A phenylalanine in a loop, flanked by an aspartate and a lysine, marked the site on the target, a type II secretion system protein E domain-containing protein from Oenococcus oeni.

Target sequence: MQNYFKSLLKEAVDSNSTDIYLLPDEEHYQIKFHDGSRPRSFRIISKLIATKLFSFLKFRAQMNITENRRPQMGSMDWSLDKQNLSLRISTVGDFKNQETMVIRFFMIVKSTISFG

Starting minibinder, 63 residues: MMSEEDKDLAFRVVEYGYYIALRKAKPEEREAALANIREAFRITGEKTGDPELAERLFREVVA

Computed backbone of the complex, before any changes:
């Protein structure tokens, strides 16, 4: 799952997006990217893949993995190639217990760049 | 305590998730969908410290 998310995040960054949306759609999930105007479709994935991705991200962001209904937020840092990103993650479950996730990311500038 | 960006994100996920779910709800599911949406906005208002914004946004989503 780590390599899967790394690839997904790289696609979002390369497309100048700021948000990744994981939206439930029956037995599948829609992945959409957001660049400040409106979400645009990127990929459809199975519910199984989405569930594994949710658990992985919740664990890394120090969220409650077993909570899939109440709104919750988490955060984590991620190293992508030569960049450090700050990720903010928000989740909520609907009346059918299908979860939605939004991931927002920002570039981090560190003062130690002069050594690299 | 929470930044404006983090508050925006917290409400963003609730708005998108429930706006889509509400539009797909069958007539017999609509009351359950609305109850769930109302609860999600109320919880988010508590977590962000902005229950007035949560109430306003909830009304906008269900209008």
């Amino acid at each position: 799952m780590q390599n899967y998310f790394k690839s997904l995040l790289k696609e979002a960054v390369d497309s100048n997006s700021t948000d990744i949306y994981l939206l439930p759609d029956e037995e599948h999930y829609q992945i959409k990217f957001h660049d400040g105007s409106r979400p645009r479709s990127f990929r459809i994935i199975s519910k199984l893949i989405a569930t594994k991705l949710f658990s992985f991200l919740k664990f890394r962001a120090q969220m409650n993995i077993t909570e899939n209904r109440r709104p919750q937020m988490g955060s984590m840092d991620w190293s992508l190639d030569k960049q450090n990103l700050s990720l903010r993650i928000s989740t909520v479950g609907d009346f059918k217990n299908q979860e939605t996730m939004v991931i927002r990311f920002f570039m981090i500038v560190k003062s130690t760049i002069s050594f690299g | 305590m929470m930044s404006e960006e983090d508050k925006d994100l917290a409400f963003r996920v609730v708005e998108y998730g429930y706006y889509i779910a509400l539009r797909k709800a069958k007539p017999e599911e609509r009351e359950a969908a609305l109850a769930n949406i109302r609860e999600a906005f109320r919880i988010t208002g508590e977590k962000t410290g902005d229950p007035e914004l949560a109430e306003r946004l909830f009304r906008e989503v269900v209008a």

The binder's second helix met that phenylalanine, F95, while its first helix lay across the target's strands. All structures and outcomes described here were computed rather than measured. Each trial altered the reference, the best design up to that point.

Trial 1 made the substitution E29V in the second helix, where the glutamate touched target F95 and formed a salt bridge with K96. The predicted change in binding was a decrease, and the reference stood. Valine kept the F95 contact but lost the bridge, and binder Y18 left target D94. An acidic side chain probably suited the neighbouring lysine better than a hydrocarbon did.

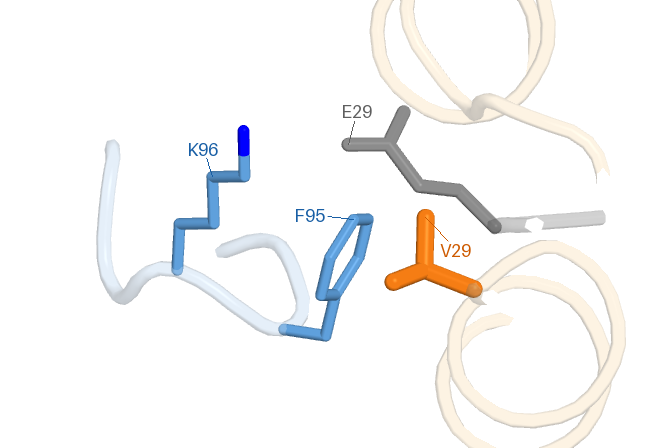
E29V beside target F95 and K96, with the old side chain gray, the new one orange and target residues blue. In every panel, a dashed line is a polar contact in that particular model; a bond that most other predictions lack is treated as absent in the text.

Trial 2 combined L9Y+R12W+E29W+N36E. In the first helix, L9 lay against target R88, S90, V102 and R104, and R12 hydrogen-bonded to target Y21; binder E29 and N36 held the F95 loop. With these substitutions applied, predicted binding went down sharply, and they were dropped. No reliable placement of the binder emerged. The bulky rings may have crowded the interface, but no single cause could be isolated.

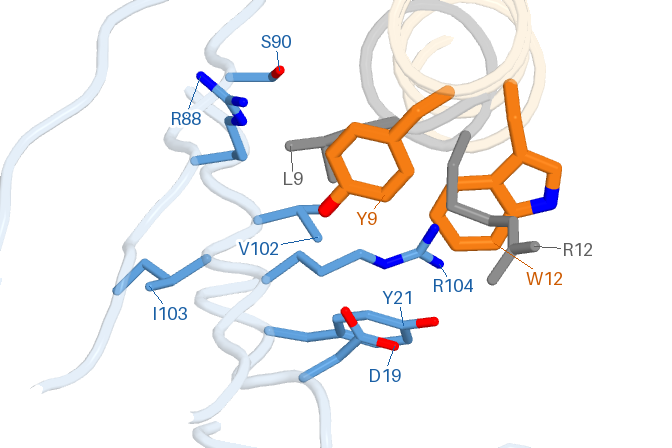
L9Y+R12W with target Y21, R88, S90, V102 and R104.

Trial 3 introduced A21S in the first helix, where alanine rested on target D94. The substitution strengthened the modelled interaction and entered the reference. Serine only grazed target D94 and F95. Binder I20 reached target P24 and binder N36 bonded to the backbone of target G93, while binder Y18 lost its contacts. A small polar group may have suited this loop, though the contacts gave no clear explanation.

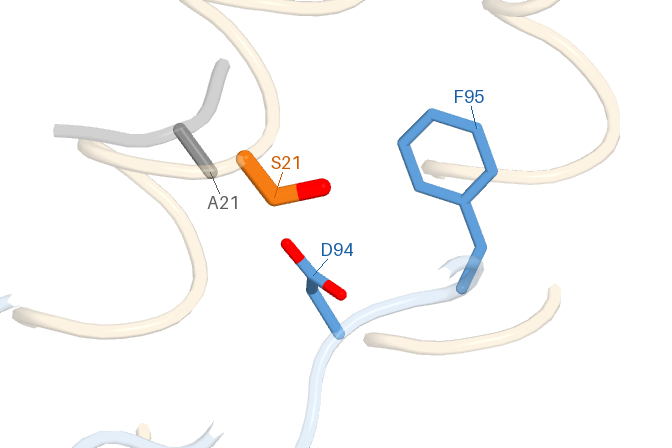
A21S with target D94 and F95.

Trial 4 placed A40D in the second helix, at an alanine touching target P71. Compared with the reference, this binder showed a loss of predicted affinity and was set aside. Aspartate touched target P71 and V92, while binder N36 lost its hold on target G93 and D94. Placing a charge against nonpolar side chains was probably costly.

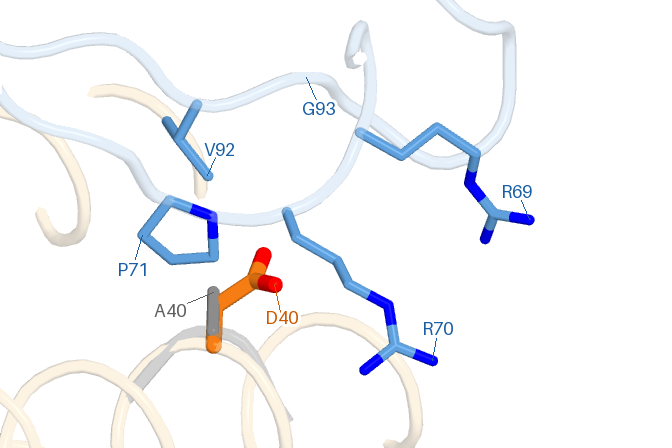
A40D with target P71, V92 and G93.

Trial 5 joined Y16I+K24R+N36H+L53E. Binder Y16 touched target Y21 and L23, K24 hydrogen-bonded to target P24 and Q98, and N36 met target R69 and the F95 loop; L53, in the third helix, had no lasting partner. Computed affinity hardly moved, and the reference was retained. Isoleucine kept only target Y21, arginine brushed target E26, histidine added a hydrogen bond to target R69, and glutamate remained unengaged. Gains and losses may have cancelled.

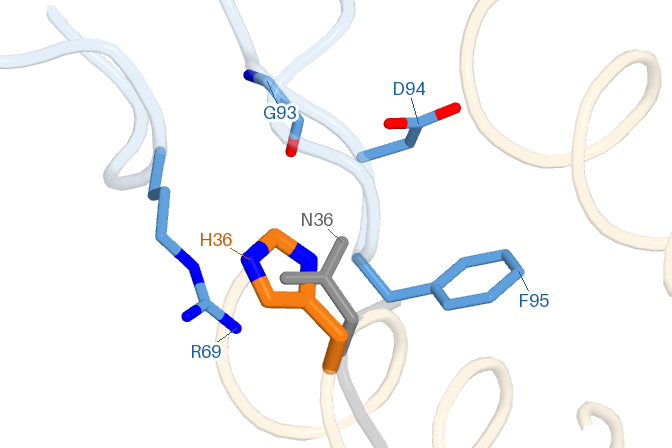
N36H with target R69, G93, D94 and F95.

Trial 6 tested T44I, at a second-helix threonine that just reached target P71. The predicted effect on binding was unfavorable, so threonine stayed. Isoleucine settled on target M73, and binder V14 gained target P71. These added contacts did not explain the decline.

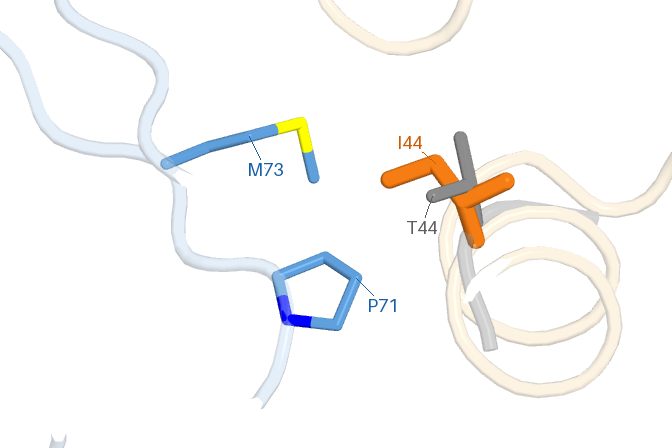
T44I with target P71 and M73.

Trial 7 made I43V next door, shortening a side chain that lay against target R70 and P71. The predicted change in binding was negligible, and the reference stood. Valine kept both partners, and binder K47 also reached P71, suggesting that isoleucine's extra carbon was dispensable.

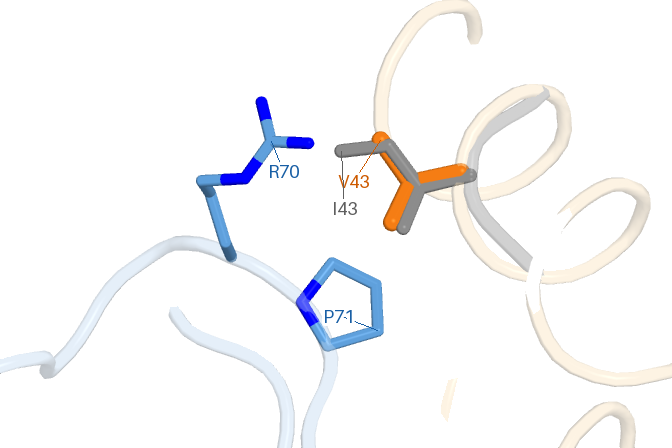
I43V with target R70 and P71.

Trial 8 combined V14L+K24I+A40L. In the reference, V14 touched target V92, K24 bonded to target P24 and Q98, and A40 touched target P71. With this set applied, modelled binding fell steeply, and it was discarded. The leucines kept their predecessors' partners, but isoleucine traded the hydrogen bonds for contact with target F95, and binder N36 parted from target G93 and D94. Lost polar bonds or crowding at binder position 40 could have been responsible.

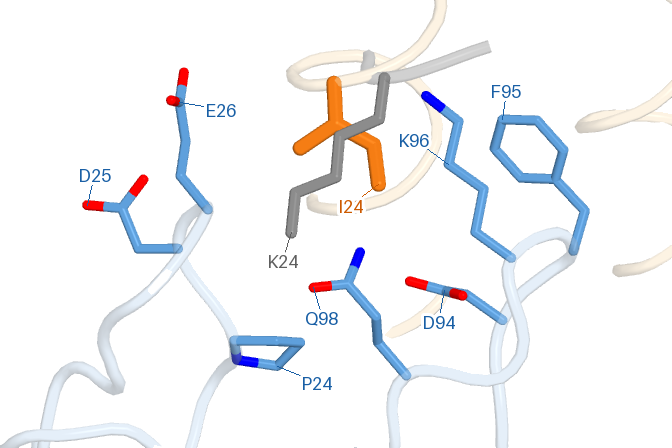
K24I with target P24, D25, F95 and Q98.

Trial 9 brought together M1P+Y16E+N36R+I43E. The terminal methionine had no stable contact, Y16 lay on target Y21 and L23, N36 met target R69 and the F95 loop, and I43 touched target R70 and P71. The set strengthened the predicted interaction and became the reference. Binder E43 formed a salt bridge with target R70, and binder E39 another with target R69. The new arginine bonded to the backbones of target R69 and G93 despite the nearby like charge, binder E16 kept target Y21, and proline stayed free. Better pairing with the basic loop plausibly helped, though no substitution was tested alone.

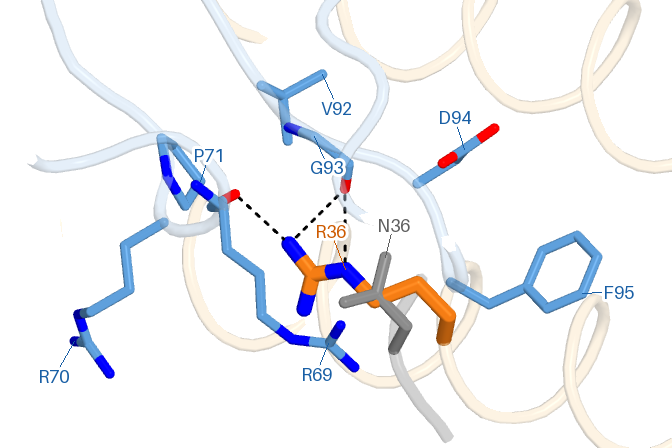
N36R with target R69, G93, D94 and F95.

Trial 10 took V14L by itself, at the first-helix valine touching target V92. Relative to the reference, the binder showed a gain in predicted affinity, and leucine was carried forward. It spanned target P71 and V92, and binder Y18 regained target V92, G93 and D94, although binder E43 loosened from target R70 and P71. The longer side chain probably filled a nonpolar gap, a benefit that its companions in trial 8 may have hidden.

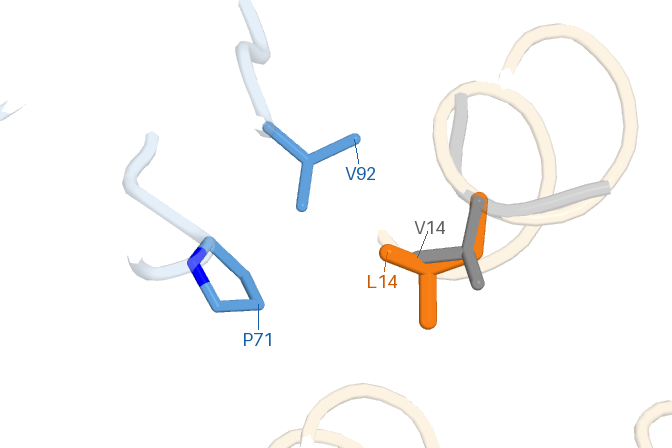
V14L with target P71 and V92.

Trial 11 applied K24R+A32K+A40G. Binder K24 by then formed a salt bridge with target D25, A32 skimmed target F95, and A40 rested on target P71. Computed affinity moved upward, and all three entered the reference. Arginine kept the bridge, lay against D25 and bonded to the backbone of target P24; lysine leaned on F95, while glycine scarcely reached P71. Arginine's branched, bond-donating tip and lysine's long hydrocarbon stem may both have contributed.

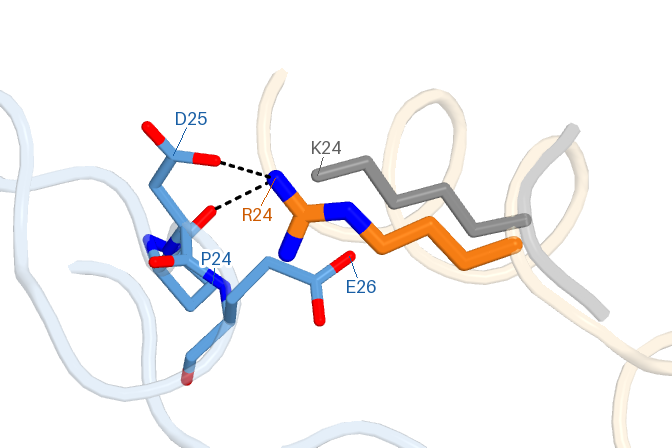
K24R with target P24, D25 and E26.

Trial 12 made E29D, shortening the glutamate that touched target F95 and paired with K96. The predicted verdict on binding was neutral, and glutamate stayed. Aspartate kept F95 without the salt bridge, and binder A25 slipped off that ring. Set beside E29V, this suggested that charge or polarity mattered more here than the bridge itself.

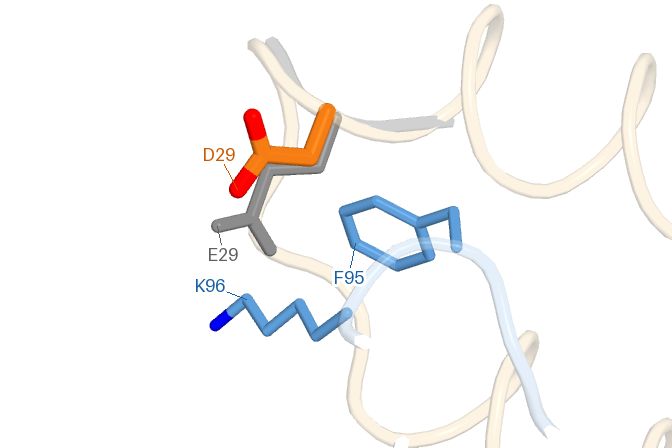
E29D with target F95 and K96.

Trial 13 made D8E, lengthening a first-helix aspartate paired with target R104. Essentially no change in binding was predicted, and the reference stood. Glutamate formed the same salt bridge, presumably because the flexible arginine could accommodate either length.

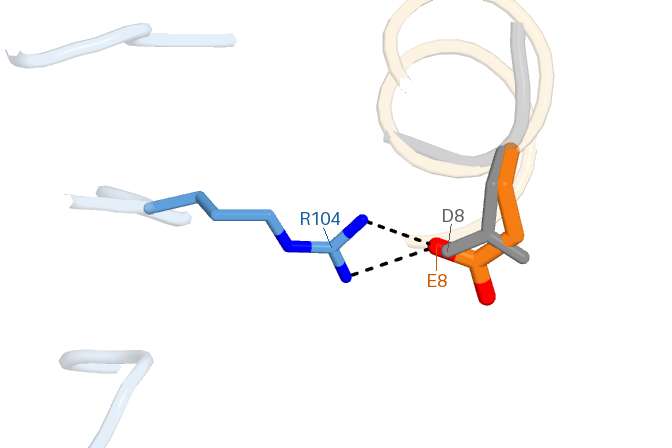
D8E with target R104.

Trial 14 combined L9V+E16F+S21Q along the first helix. Binder L9 sat among target M73, R88, S90, V102 and R104, E16 touched target Y21, and S21 touched target D94. With these in place, predicted binding dropped greatly, and none was kept. Valine lost target V102, although its backbone bonded to S90. Phenylalanine added target P39 and glutamine reached target F95, while binder A25 and R36 lost contacts with that loop. An underfilled leucine site or a disturbed loop may have outweighed the additions.

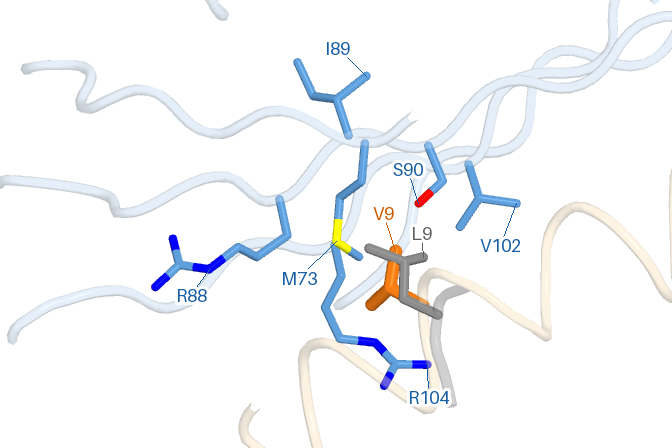
L9V with target M73, R88, S90, V102 and R104.

Trial 15 tested E5D, at another first-helix acid bridged to target R104. It left the modelled interaction about as strong as before and was not adopted. A backbone hydrogen bond to R104 replaced the salt bridge, so that particular bridge appeared dispensable.

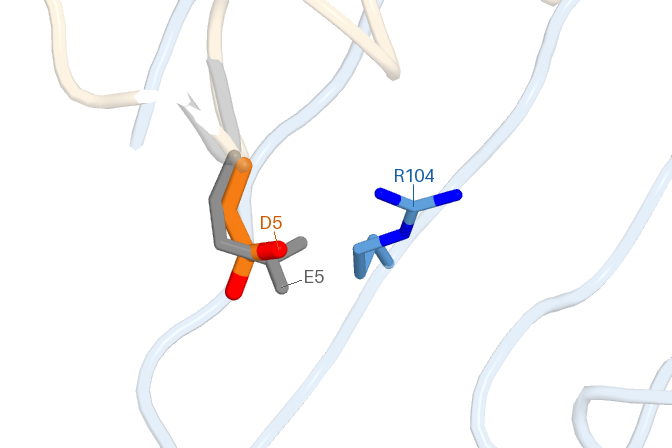
E5D with target R104.

Trial 16 made L9E alone, at the leucine lodged among target M73, R88, S90, V102 and R104. Against the reference, the binder showed a loss of computed affinity, and leucine remained. Glutamate kept those neighbours and hydrogen-bonded to S90, yet bridged neither arginine, and binder E5 lost its bridge to R104. Despite its basic rim, this spot seemed to prefer a nonpolar occupant.

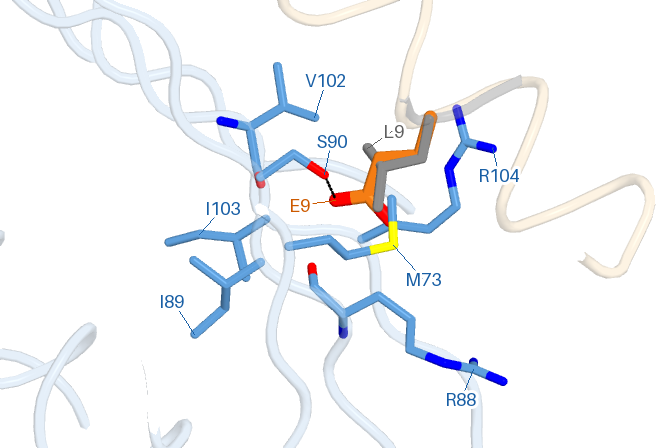
L9E with target M73, R88, S90, V102 and R104.

Trial 17 joined A10T+R24N+A33T+E43Y. Binder A10 lightly touched target M73 and S90, R24 held target P24 and D25, A33 lay on target F95, and E43 grazed target R70 and P71. Predicted affinity moved downward, leaving the reference unchanged. The threonines kept similar contacts and tyrosine lay against R70 and P71, but asparagine found no steady partner, and binder E5, A25 and K47 each lost an interaction. Removing the arginine was one plausible cause.

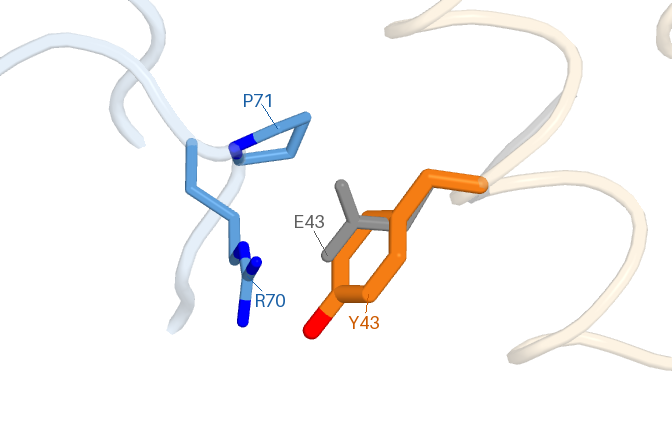
E43Y with target R70 and P71.

Trial 18 applied V13Q+R24Y+A33F+R36Y. Binder V13 nestled on target strand residues S90 to V92 and T100 to V102. Binder R24 held target P24 and D25, A33 touched target F95, and R36 hydrogen-bonded to target G93, D94 and N97. The predicted verdict on binding was strongly unfavorable, and the set was rejected. The complex was too uncertain for contacts to be read. Burying a polar amide and removing both arginines were possible causes.

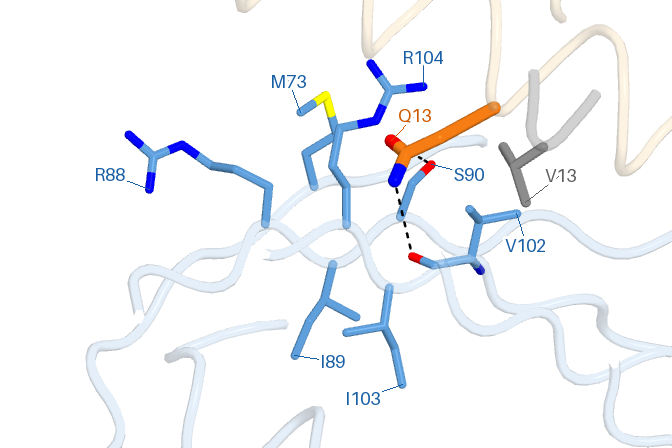
V13Q with target M73, R88, S90, V102 and R104.

Trial 19 combined V13L+E16I+R24L, altering the valine on the target's strands, the glutamate on target Y21 and the arginine at target P24 and D25. The predicted change in binding was a large decrease, and the reference stood. Binder L13 kept the valine's neighbours and I16 added target L23, while L24 touched target D25 with neither salt bridge nor hydrogen bond. Those missing bonds, or excess bulk against the strands, probably contributed.

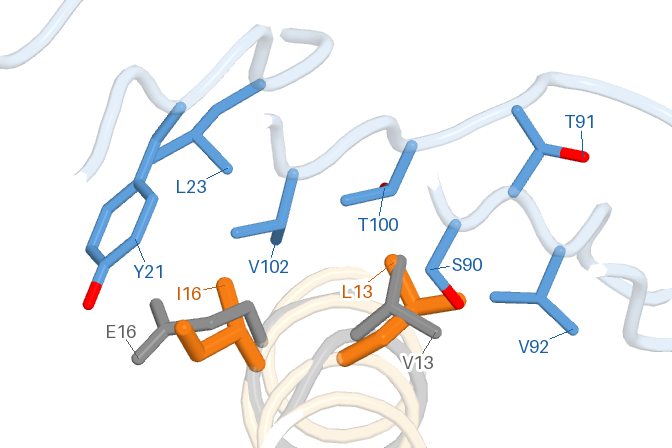
V13L+E16I with target Y21, L23, S90, V92, T100 and V102.

The best design overall came from trial 11 and carried M1P+V14L+Y16E+A21S+K24R+A32K+N36R+A40G+I43E. It was predicted to bind far better than the starting design, with a confidently modelled interface.

Final sequence: PMSEEDKDLAFRVLEEGYYISLRRAKPEEREKALARIREGFRETGEKTGDPELAERLFREVVA

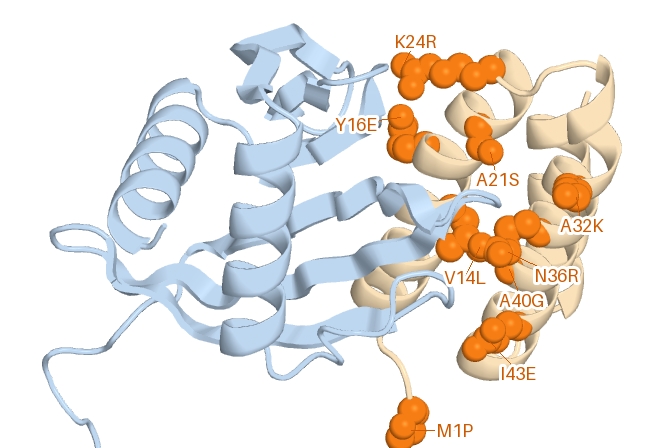
The whole final complex, with the target pale blue, the binder pale orange and side chains that differ from the start as orange spheres.

The predictions favored an aliphatic centre on the binder's first helix, with L9 and V13 on the target's strands and L14 spanning target P71 and V92. Around it they favored acids at binder positions 5, 6 and 8 facing target R88 and R104, with either length tolerated at 5 and 8. The target's F95 loop was best met by a small serine at binder position 21 and an acid at 29, with binder A25, K32 and A33 against the ring. Binder R24 at target D25, R36 along the loop backbone and E43 near target R70 also belonged to the favored arrangement, although they, like K32 and G40, were supported only in combination.

The predictions disfavored an acid at binder position 9 or 40, valine at 29 and isoleucine at 44. Combinations that resized binder L9 or V13, or removed the positive charge at position 24, also fared poorly. Added contacts alone were no assurance of improvement: the models preferred nonpolar side chains of fitting size at the centre, with charged and hydrogen-bonding ones around the edge.